Q: A lone tryptophan lies in a loop of the binding site on this target, a DUF3368 domain-containing protein from Prosthecobacter. The binder is a nanobody, and both chains are numbered sequentially.

Target: MLVISDTSPLTALLLAGRESLLRQIFDRVVVPPAVQRELLCAHDELPAWIEIVPPSAIPSSVSEAGLDPGETEAISLALDLHPDAVLMDERLGRKLAVKHGLKVTGLLGLLVMARQRNLIGAVRPLIQEMIASGNCWFDQALLDTVCKSVGEEWS

Starting nanobody: QVQLVESGGGLVQAGGSLRLSCAASGYDLSFDINGWYRQAPGKERELVAGIFSGVPYRYYADSVKGRFTISRDNAKNTVYLQMNSLKPEDTAVYYCAAMEDTTDPNDYWGQGTQVTVSS

Here is the predicted structure of the unmutated complex.
């Protein structure tokens, strides 16, 4: 399975020390050069198993959408590679990706996949770790839905 | 302004079928978590079925597995709950919800639609 990741969700995983989940779920984890540059502003290095692949082109429908460079390149690259998922957090980027027929997921969808494949014992502790790392704000109803969907209780 | 509107509820005899619809306006259902919840009198609201965008997995509560099917029509911006082999214990108000899978999410809820299954 192939995933293309934008900066925000990969940053959240790196801060929680859980980036290896991407490799465990997907055979290939790919980011475009703009995402690599953004990540290296905050991290000394990236895991060696993350592939850096430039998009072949930036379609005008993508370049004119007012997205950040990372999102622009991630969507453009996904149009080249047709990944099984695009991991993206920003609302405008997610809307554009879906409009182009791309499959978008977020961090909680990723954790549900990890739990379903028994790569983690529970989703609740990981969600707590991500909240504690300071960049995740999850609604109680969302947390309840996610936990119940895998046979857990948030509260 | 985001609005979720449920329809398709009603009175049905046990063994019958209903199809609930949740039409969204001002919000695109195709990239988030969509769920159907129900609340019977005197009980807490429970998650019945869910779709996670980008995940090849649909959730069903044990009480409805094999009888209920959740689906989404992205072109119509609508989520459905097909309810077959209905039982009196399926009687409840059914709510649809749409929840963003982001780090600062919003969630949206419909007003609910009544399903009554007579024995």
């Amino acid at each position: 399975m192939l995933v293309i990741s934008d900066t925000s969700p990969l940053t959240a995983l790196l801060l929680a020390g859980r980036e290896s989940l991407l490799r465990q779920i997907f055979d290939r984890v790919v980011v475009p050069p703009a995402v690599q540059r953004e990540l290296l502003c905050a991290h000394d290095e990236l895991p060696a198993w993350i592939e850096i692949v430039p998009p072949s082109a930036i379609p005008s429908s993508v370049s004119e959408a007012g997205l950040d460079p990372g999102e622009t390149e991630a969507i453009s690259l996904a149009l080249d590679l047709h990944p099984d998922a695009v991991l993206m957090d920003e609302r405008l980027g997610r809307k554009l990706a879906v409009k182009h027929g791309l499959k978008v997921t977020g961090l909680l969808g990723l954790l549900v996949m990890a739990r379903q494949r028994n790569l983690i014992g529970a989703v609740r502790p990981l969600i707590q770790e991500m909240i504690a790392s300071g960049n995740c704000w999850f609604d109680q109803a969302l947390l309840d839905t996610v936990c119940k969907s895998v046979g857990e209780e948030w509260s | 302004q985001v609005q979720l509107v449920e329809s398709g509820g009603g009175l049905v005899q046990a063994g019958g079928s209903l199809r609930l619809s949740c039409a969204a306006s001002g919000y695109d259902l195709s990239f988030d978590i969509n769920g159907w919840y129900r609340q019977a009198p005197g009980k807490e609201r429970e998650l019945v079925a869910g779709i996670f965008s980008g995940v090849p997995y649909r959730y069903y509560a044990d009480s409805v597995k094999g009888r209920f099917t959740i689906s989404r029509d992205n072109a119509k911006n609508t989520v459905y709950l097909q309810m077959n082999s209905l039982k009196p214990e399926d009687t409840a108000v059914y709510y649809c919800a749409a929840m963003e899978d982001t780090t600062d999410p919003n969630d949206y809820w419909g007003q609910g639609t009544q399903v009554t299954v007579s024995s």

What do the comparisons rest on?

A: Every structure and outcome is computed, with no experiment behind it. Changes are always in the nanobody, and the residues it contacts are the target's.

Q: The first variant has F to E at position 31, T to W at 103 and P to W at 105. F31 packs on R94, K95 and V98, T103 hydrogen-bonds to D89 and W137, and P105 touches F138, D139 and L142. Is this a predicted improvement?

A: No, a setback. Both tryptophans find packing, but position 103 loses its hydrogen bonds and E31 stops packing on R94. Bulk seems a poor substitute for those contacts.

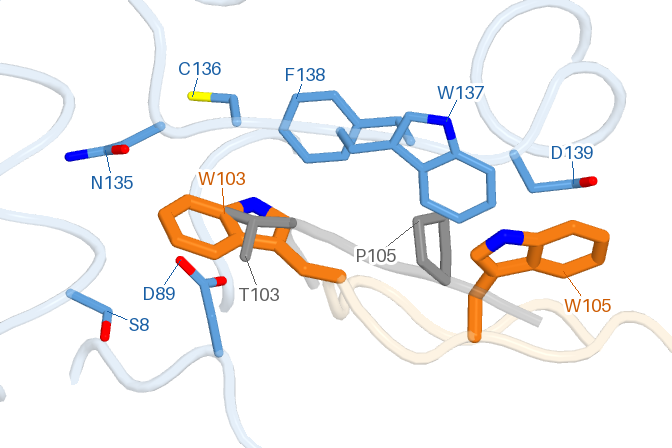
T to W at 103 and P to W at 105 near D89 and W137, with old side chains gray, new ones orange and target residues blue. These views use one predicted model apiece and draw its polar contacts as dashes; a bond that most other predictions lack is treated as absent in the text.

Q: Take F to Y at 52, D to L at 101 and T to S at 102. F52 packs on V112, V146 and S149, D101 hydrogen-bonds to the backbone from G106 to G109, and T102 touches D89 and R94. Better, worse or tie?

A: Far worse, with no reliable pose predicted. Leucine cannot accept those hydrogen bonds, though any of the changes could be responsible.

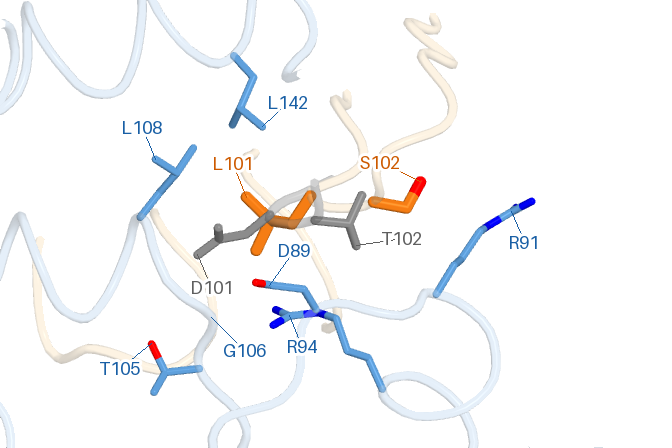
D to L at 101 and T to S at 102 near R94, G106 and L108.

Q: Does F to Y at 52 with T to D at 103, replacing the same contacts to V112 and D89, keep, gain or lose binding?

A: It is likely to lose heavily, again without a dependable pose. The recurring tyrosine is a suspect, since its hydroxyl may suit that greasy patch poorly.

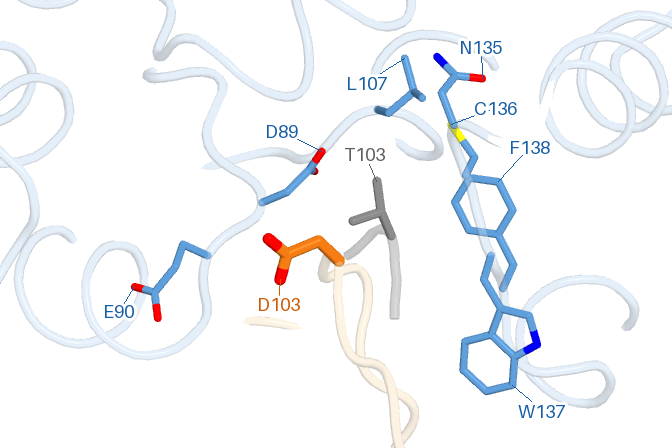
T to D at 103 near D89, E90 and W137.

Q: Would Y to F at 57, T to D at 103 and D to E at 104 improve the start? Y57 touches V112 and Q116 and hydrogen-bonds to S149, while D104 grazes W137.

A: Yes, a predicted improvement, and this becomes the current lead. F57 still packs on V112 and Q116, and D103 makes a backbone hydrogen bond with D89. E104 forms a salt bridge with R91, which may offset placing D103 near the acidic D89 and E90.

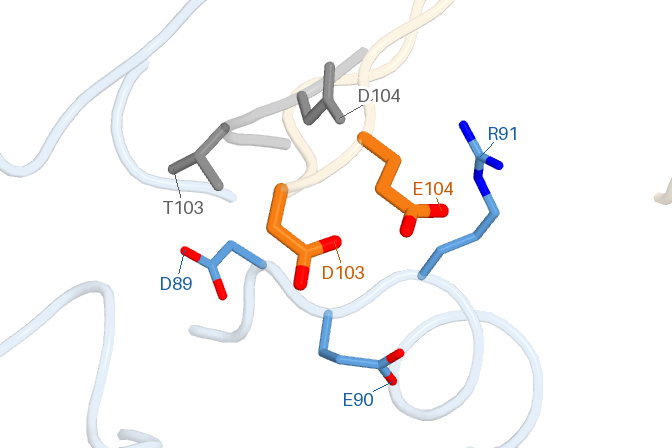
T to D at 103 and D to E at 104 near D89, E90 and R91, with the old binder laid onto the new pose.

Q: How would you tag S to Q at 53 with G to D at 54? S53 hydrogen-bonds to the V104 backbone, and G54 skims that stretch.

A: Much worse in the model. Q53 loses the bond and D54 presses on T105, suggesting little room in this CDR2 turn.

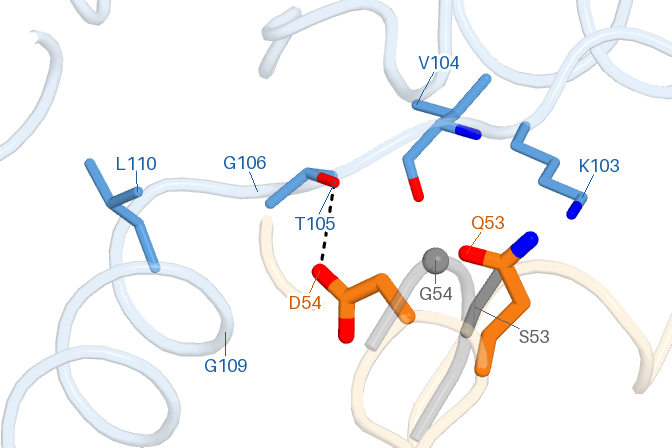
S to Q at 53 and G to D at 54 near V104 and T105.

Q: What is expected of L to G at 29 with T to S at 102? L29 has no lasting contact, and T102 packs on R91 and R94.

A: A likely gain in binding, making this the current lead. G29 brushes K95 and V98, S102 keeps R91, and F57 and D103 add packing on S149 and D89. Smaller residues may let the loops settle.

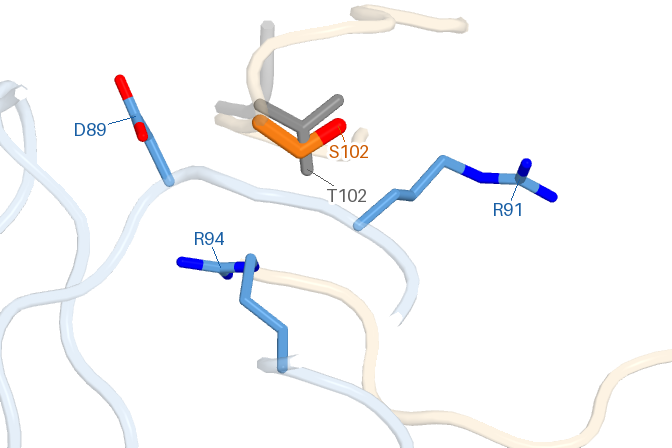
T to S at 102 near D89, R91 and R94.

Q: Would F to L at 52 with F to Y at 57 improve the current lead? Both rings touch V112 and S149, and F57 also meets Q116.

A: No, a large predicted setback. L52 loses S149, while Y57 hydrogen-bonds to its backbone but leaves V112. The patch probably needs fuller hydrophobic cover.

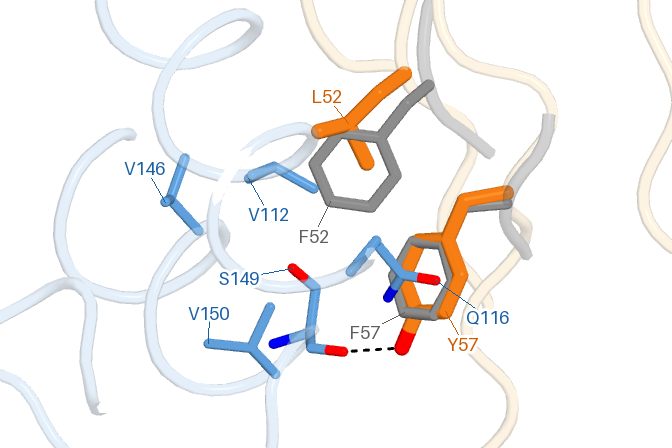
F to L at 52 and F to Y at 57 near V112, Q116 and S149.

Q: Tag G to L at 29 with D to T at 103. G29 brushes K95 and V98, and D103 hydrogen-bonds to the backbone of D89 and R91.

A: Far worse, as computed. L29 finds no steady partner, and T103 only grazes D89 and W137. Threonine bonded here at the start, so its fit probably depends on the surrounding loop.

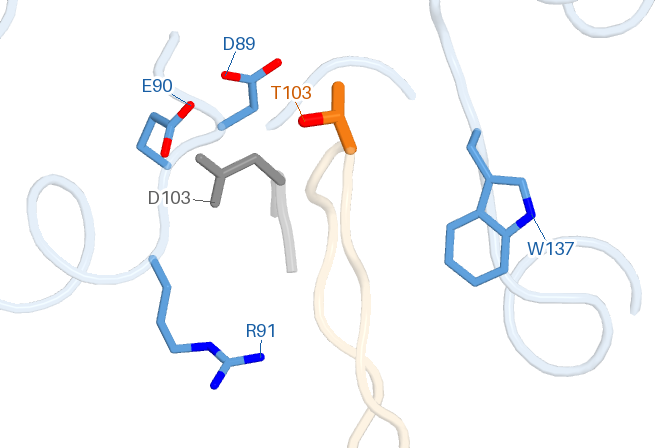
D to T at 103 near D89, E90 and R91.

Q: Framework-adjacent Y59 rests on S149. Does Y to W at 59 keep, gain or lose binding?

A: It is likely to lose a great deal. W59 packs on K148 and S149 and hydrogen-bonds to their backbone, so the contacts leave the loss unexplained.

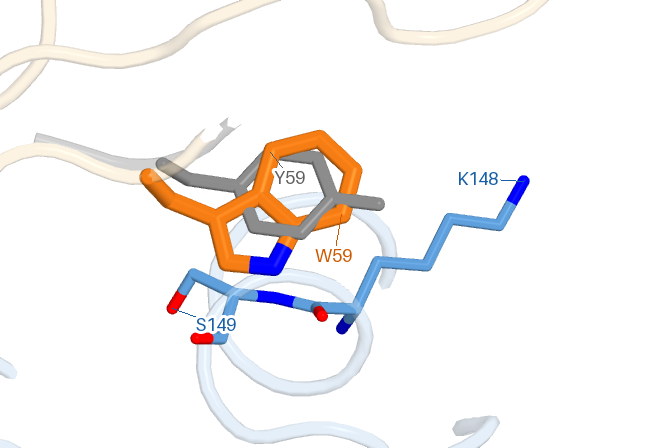
Y to W at 59 beside K148 and S149.

Q: Would G to N at 29, beside K95, with Y to R at 59, replacing the ring on S149, be an improvement?

A: No, a severe predicted setback, with no trustworthy pose. Arginine near K148 might be repelled, but N29 could also be responsible.

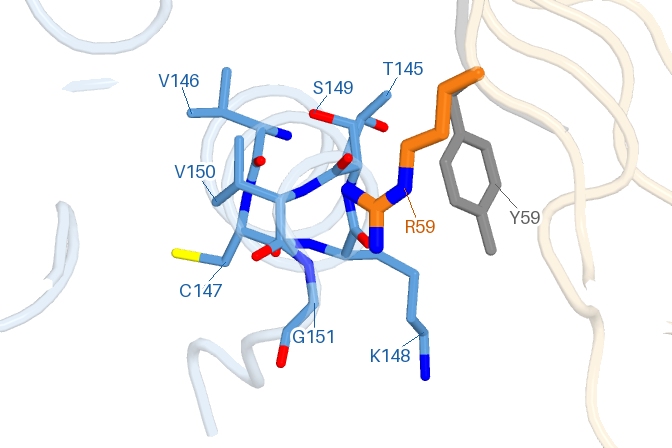
Y to R at 59 near K148 and S149, with the variant laid onto the earlier design's pose.

Q: Tag D to Y at 32, S to T at 102 and D to Y at 103. D32 forms a salt bridge with R94, S102 touches R91, and D103 holds D89 through R91.

A: Far worse in the prediction. The salt bridge and the hydrogen bonds of position 103 vanish, and T102 shifts to F138. Y32 bonds to the backbone from G106 to G109, apparently intruding on D101, which loses contacts there.

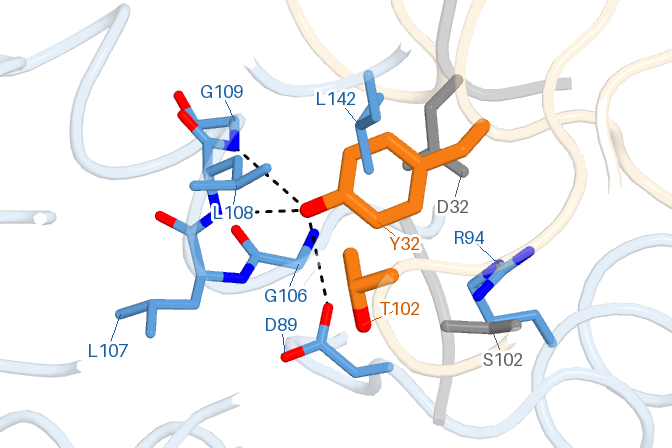
D to Y at 32 and S to T at 102 near R94 and G106 through G109.

Q: What is expected of F to N at 52, F to Q at 57 and D to V at 101? The rings cover V112, and D101 bonds to the L107 and L108 backbone.

A: A large likely loss, with no convincing pose. Polar groups now face a hydrophobic patch and a hydrophobic group faces polar backbone, both plausible mismatches.

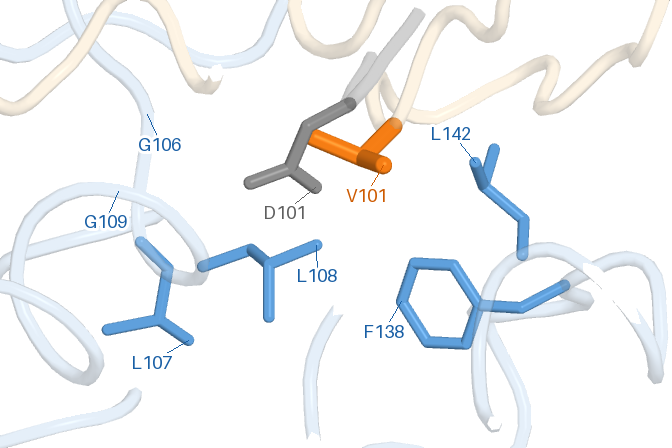
D to V at 101 near L107, L108 and L142.

Q: Would P to S at 105 improve the current lead? P105 packs on F138 and D139.

A: No, it is predicted to be a lateral change, and proline stays. S105 keeps only D139, so the F138 contact seems dispensable.

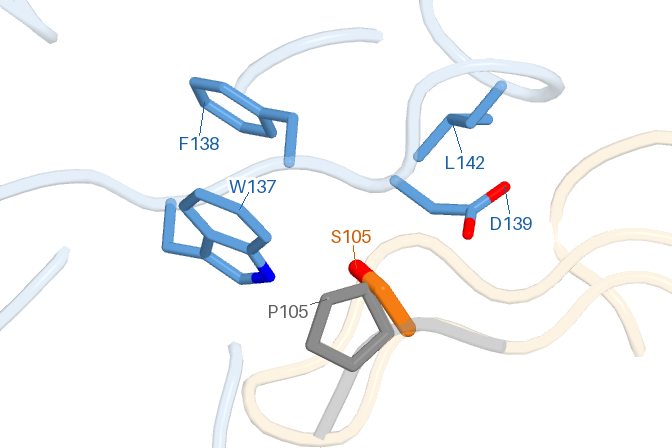
P to S at 105 near F138 and D139.

Q: Tag D to S at 32, S to A at 102 and N to D at 106. D32 pairs with R94, S102 touches R91, and N106 skims D139.

A: Worse, as modelled. S32 offers R94 only a hydrogen bond, and A102 makes little contact. A new salt bridge from D106 to R91 apparently cannot compensate.

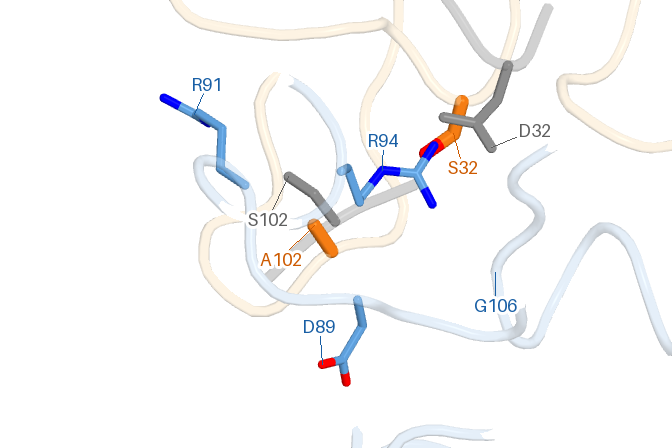
D to S at 32 and S to A at 102 near R91 and R94.

Q: Does F to H at 52 with V to L at 55 keep, gain or lose binding? F52 covers V112 and S149, and V55 touches G109 and M113.

A: It is likely to lose substantially. L55 keeps its partners and adds T105, but H52 abandons its patch to hydrogen-bond with T105, the likelier cause.

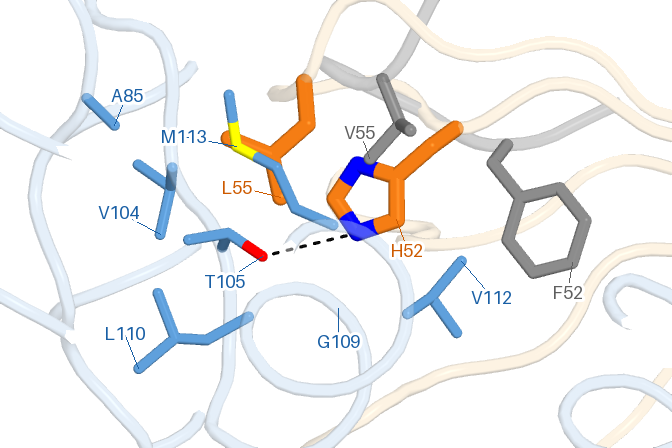
F to H at 52 and V to L at 55 near T105, V112 and M113.

Q: Would D to E at 28, D to N at 101 and E to D at 104 help? D28 pairs with K95, D101 bonds to L107 and L108, and E104 pairs with R91.

A: No, a predicted setback. E28 keeps its salt bridge, but the shorter D104 loses R91, and N101 trades backbone bonds for packing on F138 and L142. Reach and charge both appear to matter.

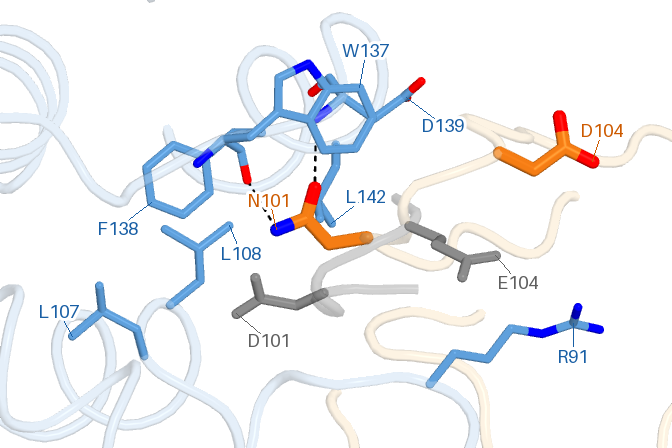
D to N at 101 and E to D at 104 near R91, L107 and L108.

Q: Tag V to I at 55, where valine packs on G109 and M113.

A: Better in the prediction, and it becomes the current lead. I55 keeps both contacts and adds V112, so its extra carbon probably fills out the hydrophobic patch.

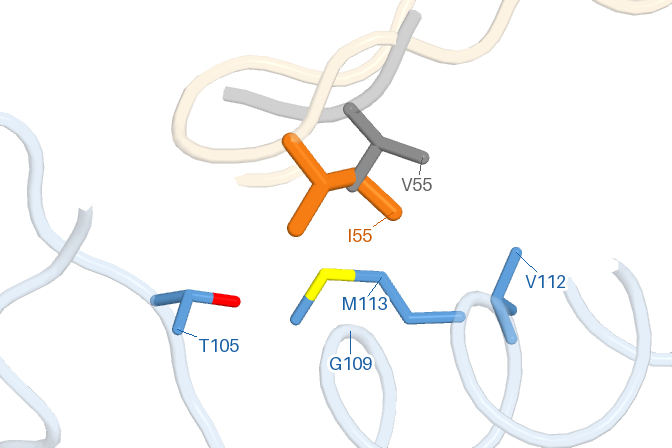
V to I at 55 near G109, V112 and M113.

Q: What is expected of D to T at 28 with D to L at 101, replacing the K95 salt bridge and the bonds to L107 and L108?

A: It is likely to lose much binding. T28 hardly reaches K95, and L101 packs on L108 and L142 without hydrogen bonds. The nanobody's I33 and L47 also leave T145, suggesting a wider loosening.

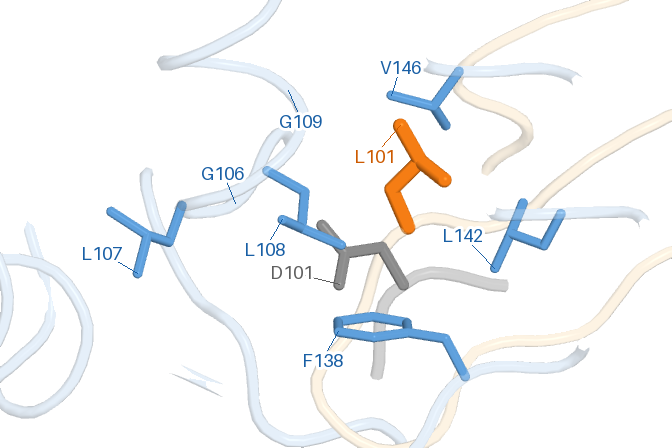
D to L at 101 near L107, L108 and L142.

Q: Which design comes out best overall?

A: The I55 variant, which also carries G29, F57, S102, D103 and E104. It is predicted to be far better than the start, with a confidently modelled interface.

Final nanobody: QVQLVESGGGLVQAGGSLRLSCAASGYDGSFDINGWYRQAPGKERELVAGIFSGIPFRYYADSVKGRFTISRDNAKNTVYLQMNSLKPEDTAVYYCAAMEDSDEPNDYWGQGTQVTVSS

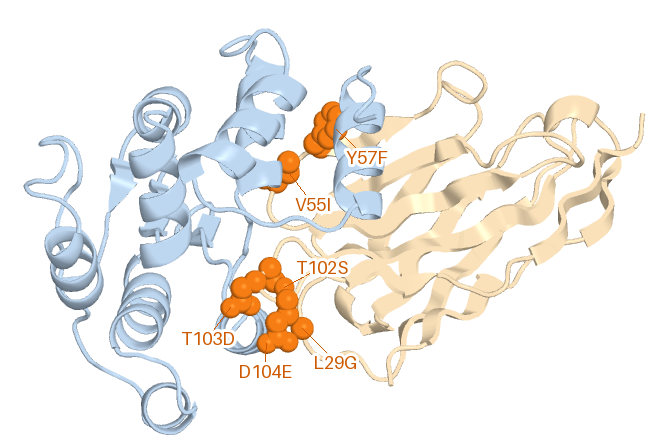
The whole final complex, with the target pale blue, the binder pale orange and side chains that differ from the start as orange spheres.

Q: What does this target want from a binder?

A: The predictions favor hydrophobic cover over the target's V112, M113 and S149, supplied by F52, I55 and F57, with Y59 alongside. The nanobody's I33 and M99 cover L142 and T145.

They also favor acids at 28, 32 and 100 facing the target's K95, R94 and R91, with E104 against R91 and D103 bonding to the backbone nearby. Aspartate at 101 suits the L107 and L108 backbone, probably by accepting hydrogen bonds from its amides.

Small residues are favored at 29, 53, 54 and 102, while 105 tolerates serine. The predictions argue against tryptophan at 59, bulky rings at 32 or 103, and replacing F52 or D101, although those two only ever change alongside other positions.